The starting design is a 126-residue nanobody that sits against a bacterial enzyme, ribosomal RNA small subunit methyltransferase E, using CDR2, CDR3 and part of its framework. All structures and binding changes here are a computational model's predictions, not measurements.

Target: MPRFYVPEPRIEKGMLRIEGGEARHIRRVLRLRAGDEIVVFDGSGKEYEGRIVEEGSSSVVIVIRNTLSSIRESPLETTLAQSLLKGEKMDYVIQKATELGVGEIVPFFSSRSVPLLEKSTRLTRHRRWERIAAEASKQCGRGIVPKISPLQDYPEVFEKISPEPLRLIFWEEGGVRLKEVLEEKRGMKRVFFVVGPEGGFSREEIAYAKERGFIPVTLGGRILRSETASVCCLSILQYEWGDIG

Starting nanobody: QVQLVESGGGPVEAGGSLRLSCAASGRTRSIYAMAWFRQAPGKEREFLSVLDWRTGRESIADSVKGRFTMSRDPAKITVYLQMNGLKPEDTAVYYCAASDGRGRYVYGLESDYKDWGQGTQVTVSS

Predicted complex (target, then binder):
């Protein structure tokens, strides 16, 4: 059954109006009509099951039959801070991290990442990443669209982190094995995980993270590309404390 | 392929409580989610709750939120519906349903479930 993304829906007397691209998709691509049942999710974890009662040229109205909290969300809250990657690799990480149940993605620059972009390009990239996350949530059946934070400098990544998360930073040169950390820290509910660019982190960057309670970790003996490390780490965390496996 | 047997229904006074059970048998490894529905006389079948079998995470329909809770016992392959503060409007046949999770499901629709129990009657007197 097709699902439609409507952030911040306006609901009046049990009715929900769908506009724009999703309304066109309902009417012109799927050719759904009055009497047909659909699902709307708002990206916050709420799902609205309803029946189409009105179809206009640019909108569709449903009567809401059920309101549910999504059950397809992991009990493990994860935040992935991801250093910018070249080309489509950043898009891939956002898509796959969303499928793996990430709650928030924090893009950032580090000393070894790609060059900084103009402000207008950053906004365009941010909007693109939000669309990728929303589409990935829709396709994998999540009721939550992960938050994509504004692009940050490396020090900013470490600001305003609440004290509860287990704090990990991937560093193959000198990190402890993730397996050992997981054996010591059992039943964690929140993890904040940092992954660097293709060139990795400098020792100064790692020292900065360690001063802020981050544990440098590795995944194994082979050198992993950044996008591989991100997906792999999230998969392991979801296996250990989340909803995968 | 999955057999579902509800129990625990019966008469109860308004304001009372009941706990319904649904035991699953057969090809239970295929169970991805289990749900409770009810059908009052002359009305459409109404969704009440769903539980993800792997995680135990539940979602409760707004109409009964705060009064009904769903839970499971994995060892007995059983789900429960705890119903508190019962009202005459809760009088219905209560059905358990199971989904195998293949494809993309909306868990509030009857069509999402292939296996159904026979139902158990709950009658709430005023």

Numbering runs sequentially along each chain, not by an antibody scheme. In CDR2, V50, D52 and R57 surround target I71, while R54 and S59 hydrogen-bond to the target backbone at D243 and S69. CDR3 stretches from target Q139 and R72 to M1, V39 and E49. Framework F47 rests on target N66 and L68, and E44 forms a salt bridge with target R65.

## Positions 108 and 109

What happens when the nanobody takes G108R and L109V? Predicted affinity decreases. Originally, the G108 backbone hydrogen-bonds to target E49 and L109 touches target M1. The mutant cannot be placed reliably, so crowding by arginine is only a guess.

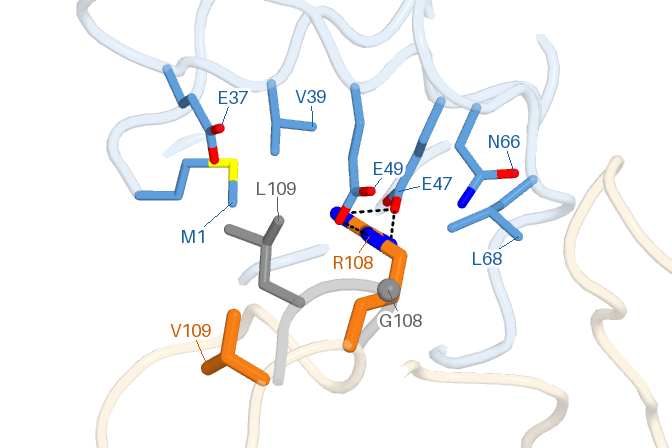
G108R and L109V near target M1, E37 and E49, with old side chains gray, new ones orange and target residues blue. Each close-up shows one of several predicted models, with close polar atoms joined by dashes; the text follows the consensus of the predictions, so the two can differ.

## Glutamate at 108

How does G108E fare alone? Predicted binding is reduced. Again there is no dependable pose. Glutamate would put bulk and negative charge beside target E49, and either could disturb the backbone bond that glycine makes.

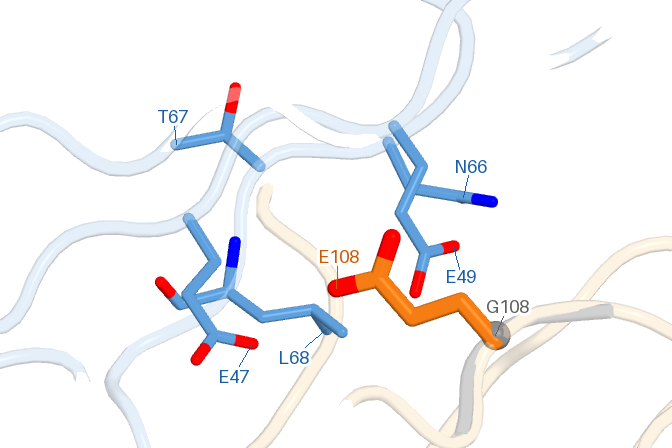
G108E laid onto the earlier pose, near target E47, E49 and N66.

## Leucine at 104

What about R104L in CDR3? Predicted affinity is higher, and this becomes the working design. Arginine's hydrogen bond to the backbone of target Q139 gives way to a bond from the L104 backbone to target R72. Nanobody Y107 also gains contacts with target E49 and L68, though some others disappear. Removing a positive charge near R72 may let the loop settle better.

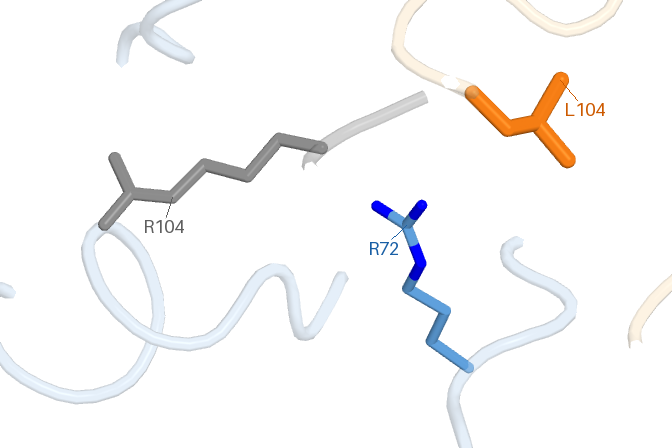
R104L beside target R72, with the old binder laid onto the new pose.

## Positions 54 and 59

Can CDR2 take R54F with S59R? Predicted affinity is far lower. R54 and S59 hydrogen-bond to the target backbone at D243 and S69, and the mutant has no trustworthy pose. Phenylalanine cannot donate such a bond and arginine is much longer than serine, so either could be responsible.

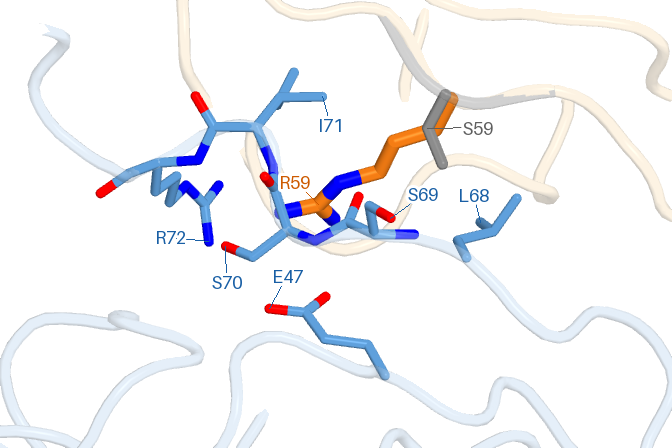
S59R laid onto the earlier pose, near target L68, S69 and I71.

## Positions 52 and 108

What do D52L and G108S do together? Predicted binding is improved, and both join the working design. Leucine replaces a charge against hydrophobic target I71 and also reaches R72. Serine keeps the backbone bond to target E49 and adds one through its hydroxyl. Nanobody R54 gains a bond to the backbone of target G245. Both substitutions make chemical sense, but their shares cannot be separated.

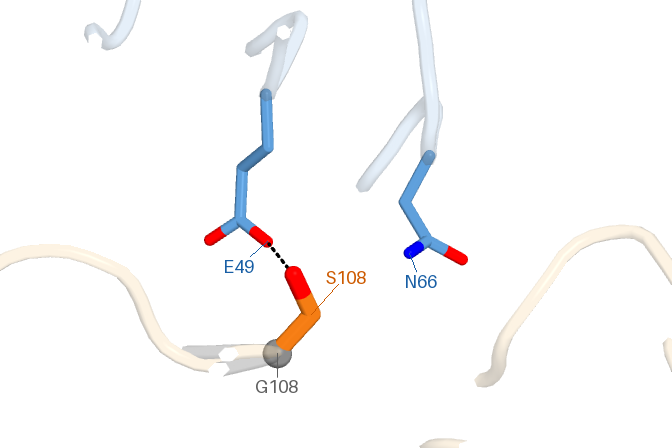
G108S beside target E49 and N66.

## Positions 54 and 106

How does R54W fare with V106L? By the model, this mutant is much less likely to bind. L106 extends valine's contact with target E49 to E37 and V39, but W54 loses arginine's hold on target D243 and G245. That loss seems the likelier cause, since the target's C-terminus suits a positive hydrogen-bond donor.

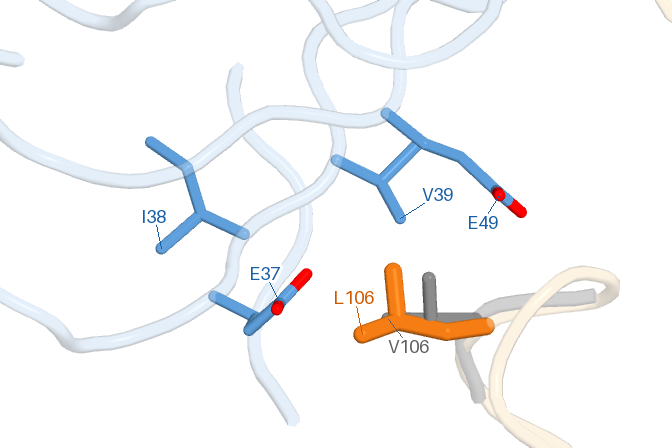
V106L among target E37, I38, V39 and E49.

## Positions 57, 59 and 105

What follows from R57K, S59V and Y105V? Predicted affinity decreases sharply. In the working design, R57 bonds to the backbone of target E73 and S74, S59 bonds to that of S69, and Y105 leans on target P2. Valine lacks both serine's hydroxyl and tyrosine's ring, but with no reliable pose the cause stays open.

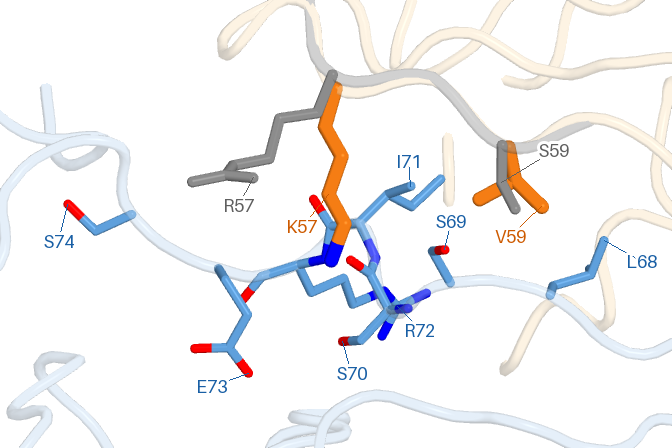
R57K and S59V laid onto the earlier pose, along target L68 to S74.

## Positions 59 and 109

And S59D with L109F? The pair is predicted to be strongly deleterious. The model finds no convincing placement. Aspartate cannot donate serine's hydrogen bond to the backbone of target S69, and phenylalanine may be too large where L109 meets target E37.

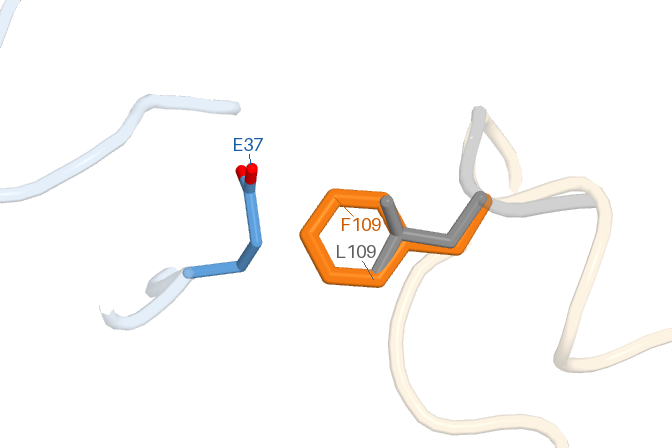
L109F laid onto the earlier pose, beside target E37.

## Positions 57 and 58

What does R57K do when paired with E58G? Predicted binding is essentially unchanged, and neither is kept. Lysine still lies against target I71 and E73 but loses the backbone bonds to E73 and S74, which therefore look dispensable. Position 58 only grazes target I71 either way. This shifts suspicion in the earlier triple mutant toward S59V or Y105V.

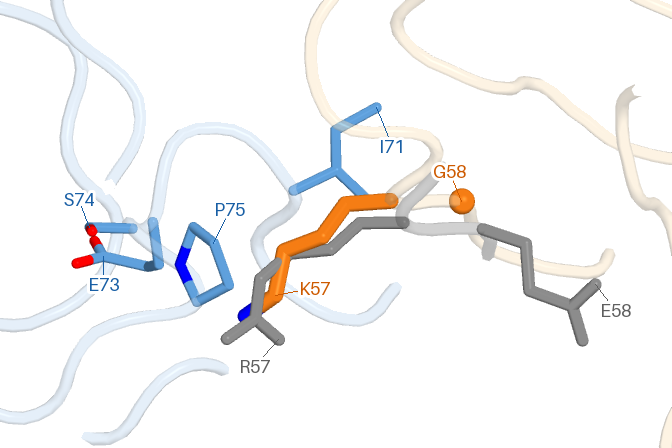
R57K and E58G near target I71, E73 and S74.

## Proline at 105

How does CDR3 respond to Y105P? Predicted affinity is much lower. Tyrosine's contact with target P2 goes, and proline merely brushes target R72. Nanobody L104 loses its backbone bond to R72, despite new contacts along the loop. Proline restricts the backbone and may force an unfavorable shape on this version of CDR3.

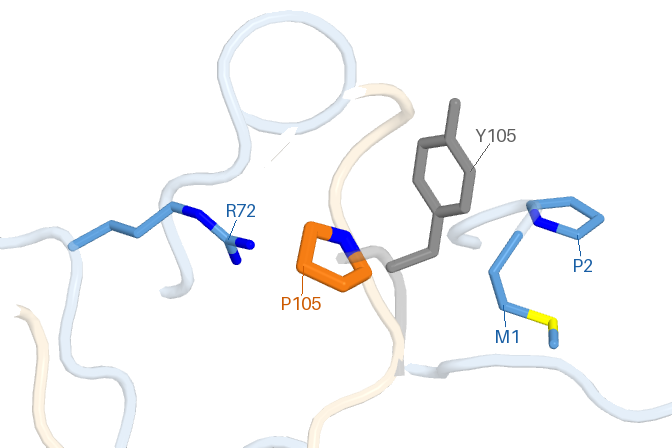
Y105P near target M1, P2 and R72.

## Valines at 52 and 107

What comes of L52V with Y107V? The combination is predicted to be about neutral and is set aside. Both valines still touch target I71, but both positions lose target R72, and 107 also loses L68 and its backbone bond to E49. New contacts, such as nanobody D62 with target N66, may compensate. Tyrosine does not appear essential.

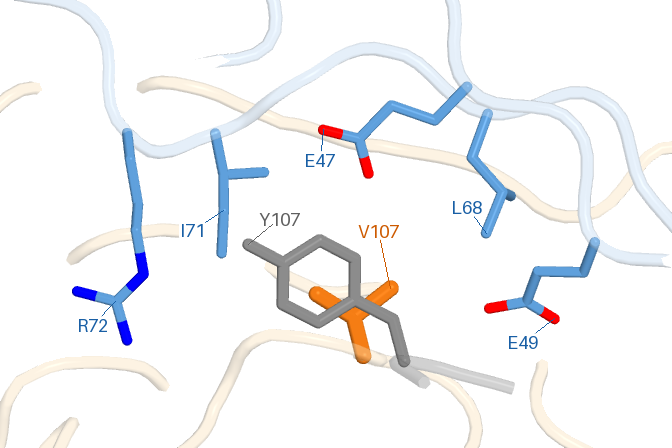
Y107V near target E49, L68, I71 and R72.

## Phenylalanine at 106

What does V106F do by itself? Predicted affinity stays about level, so the working design keeps valine. Valine touches target E49, whereas the ring also covers P2, E37, I38 and V39. However, nanobody L104 loses its bond to target R72 and Y105 leaves target P2, perhaps cancelling the gain.

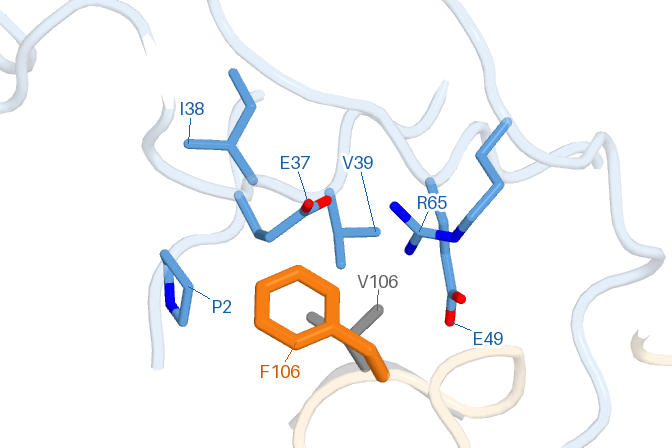
V106F among target P2, E37, I38, V39 and E49.

## Positions 55, 59 and 106

How about T55N, S59T and V106I? Predicted binding is greatly reduced. No dependable pose emerges. T55 hardly meets the target, and 106 has already accommodated a larger residue, which points tentatively to S59T. Threonine keeps a hydroxyl, but its methyl group may fit poorly beside target L68 and S69.

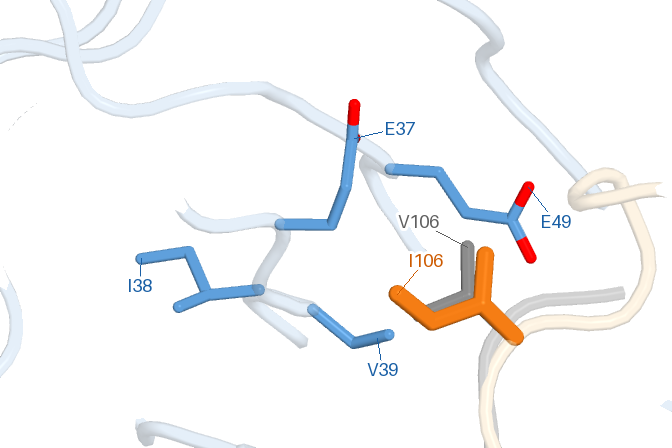
V106I laid onto the earlier pose, near target E37, V39 and E49.

## Positions 55 and 108

What if T55G accompanies S108R? The model makes binding far less likely. It cannot place this mutant with confidence. Arginine might seem a natural partner for target E49, but it replaces a compact serine that already bonds there. As with the other long side chains at 108, space may be the problem, although glycine could also loosen CDR2.

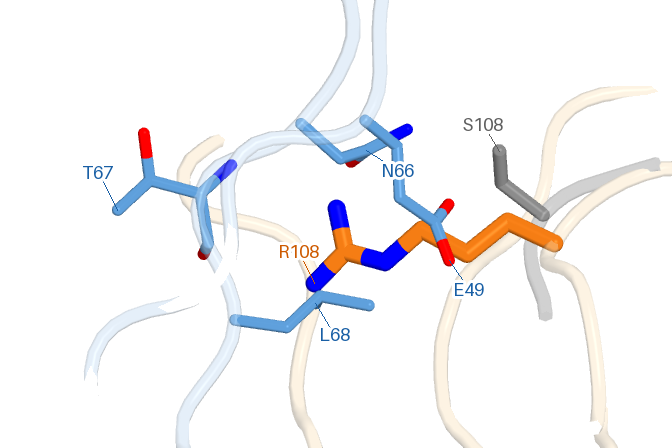
S108R laid onto the earlier pose, near target E49, N66 and L68.

## Positions 34, 58, 106 and 107

What do M34F, E58S, V106F and Y107L yield together? Predicted affinity increases, and all four enter the working design. F106 spreads over target M1, E37, I38, V39 and E49. L107 gives up tyrosine's bond to target R72 but retains L68, I71 and the backbone bond to E49, while nanobody S108 gains a bond to target R65. Positions 34 and 58 make little or no contact. Since V106F alone is predicted to be neutral, the gain seems to need at least one of its companions.

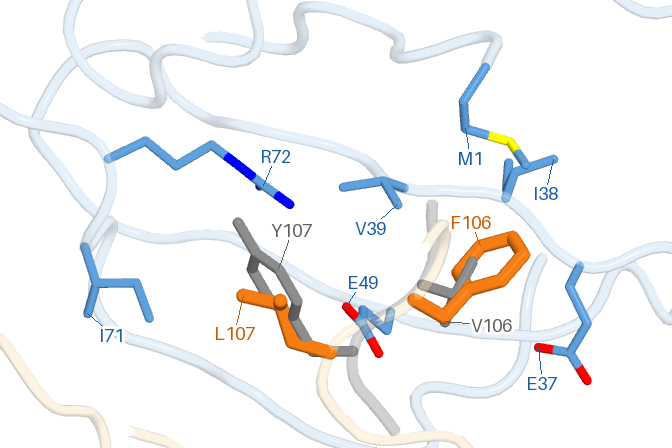
Y107L and V106F near target M1, V39, E49, I71 and R72.

## Positions 33, 101 and 105

Where do A33L, G101N and Y105P lead? The set is predicted to be beneficial and is carried forward. L33 comes just within reach of target I71, N101 makes no lasting contact, and P105 gives up tyrosine's contact with target M1. Meanwhile nanobody L104 settles against target R72, C140 and G141, suggesting a reshaped loop. Given the earlier Y105P result, proline's effect apparently depends on the surrounding sequence.

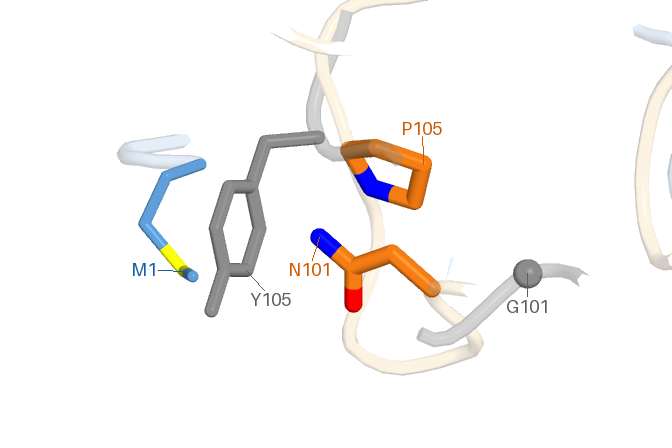
Y105P and G101N, shown with target M1.

## Positions 52, 59 and 109

What is the effect of L52I, S59A and L109I? Predicted affinity is lower, so the working design stands. I52 keeps target I71 and adds R72, but A59 cannot bond to the backbone of target S69, and I109 loses target E37. Nanobody L104 also trades its side-chain contacts for a backbone bond to target R72. Any of these losses could contribute.

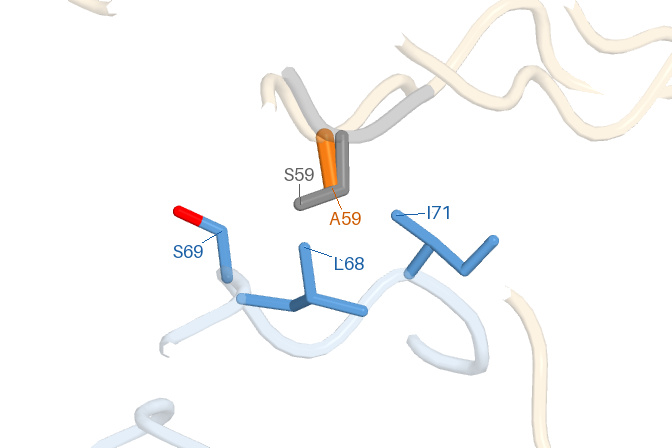
S59A beside target L68, S69 and I71.

## What the predictions favor

The best design carries A33L, M34F, D52L, E58S, G101N, R104L, Y105P, V106F, Y107L and G108S. Its interface is modelled with confidence, and its predicted affinity is far higher than at the start.

Final nanobody: QVQLVESGGGPVEAGGSLRLSCAASGRTRSIYLFAWFRQAPGKEREFLSVLLWRTGRSSIADSVKGRFTMSRDPAKITVYLQMNGLKPEDTAVYYCAASDNRGLPFLSLESDYKDWGQGTQVTVSS

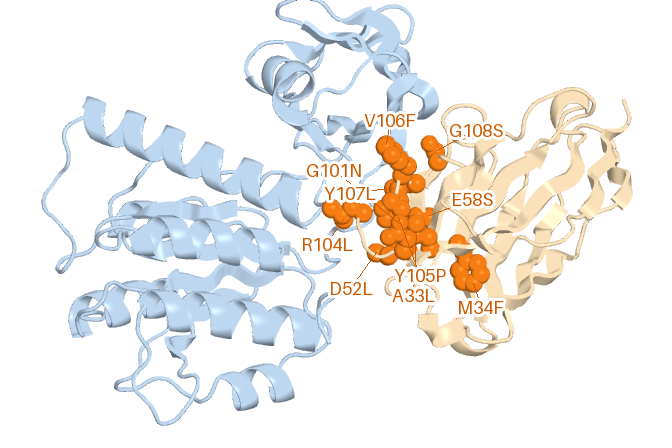
The final complex, with the target pale blue, the nanobody pale orange and side chains that differ from the start as orange spheres.

The predictions favor hydrophobic cover for target L68 and I71, supplied by nanobody F47, V50, L52 and L107. In CDR3, they favor leucine at 104 against target R72, C140 and G141, and leucine at 109 against target E37 and R65. Phenylalanine at 106 fills the patch around target M1 and V39, though it brings no predicted gain alone.

The polar anchors look more exacting. The model prefers arginine at 54 for the target's C-terminal backbone, serine at 59 for the backbone of target S69, and serine at 108 for target E49, R65 and N66. Positions 57, 58 and 107 appear more forgiving.

The predictions argue against aromatic rings at 54, long charged side chains at 108 and any tested replacement of S59, although most of that evidence comes from combined substitutions. Proline at 105 is favored only in the company of the later changes.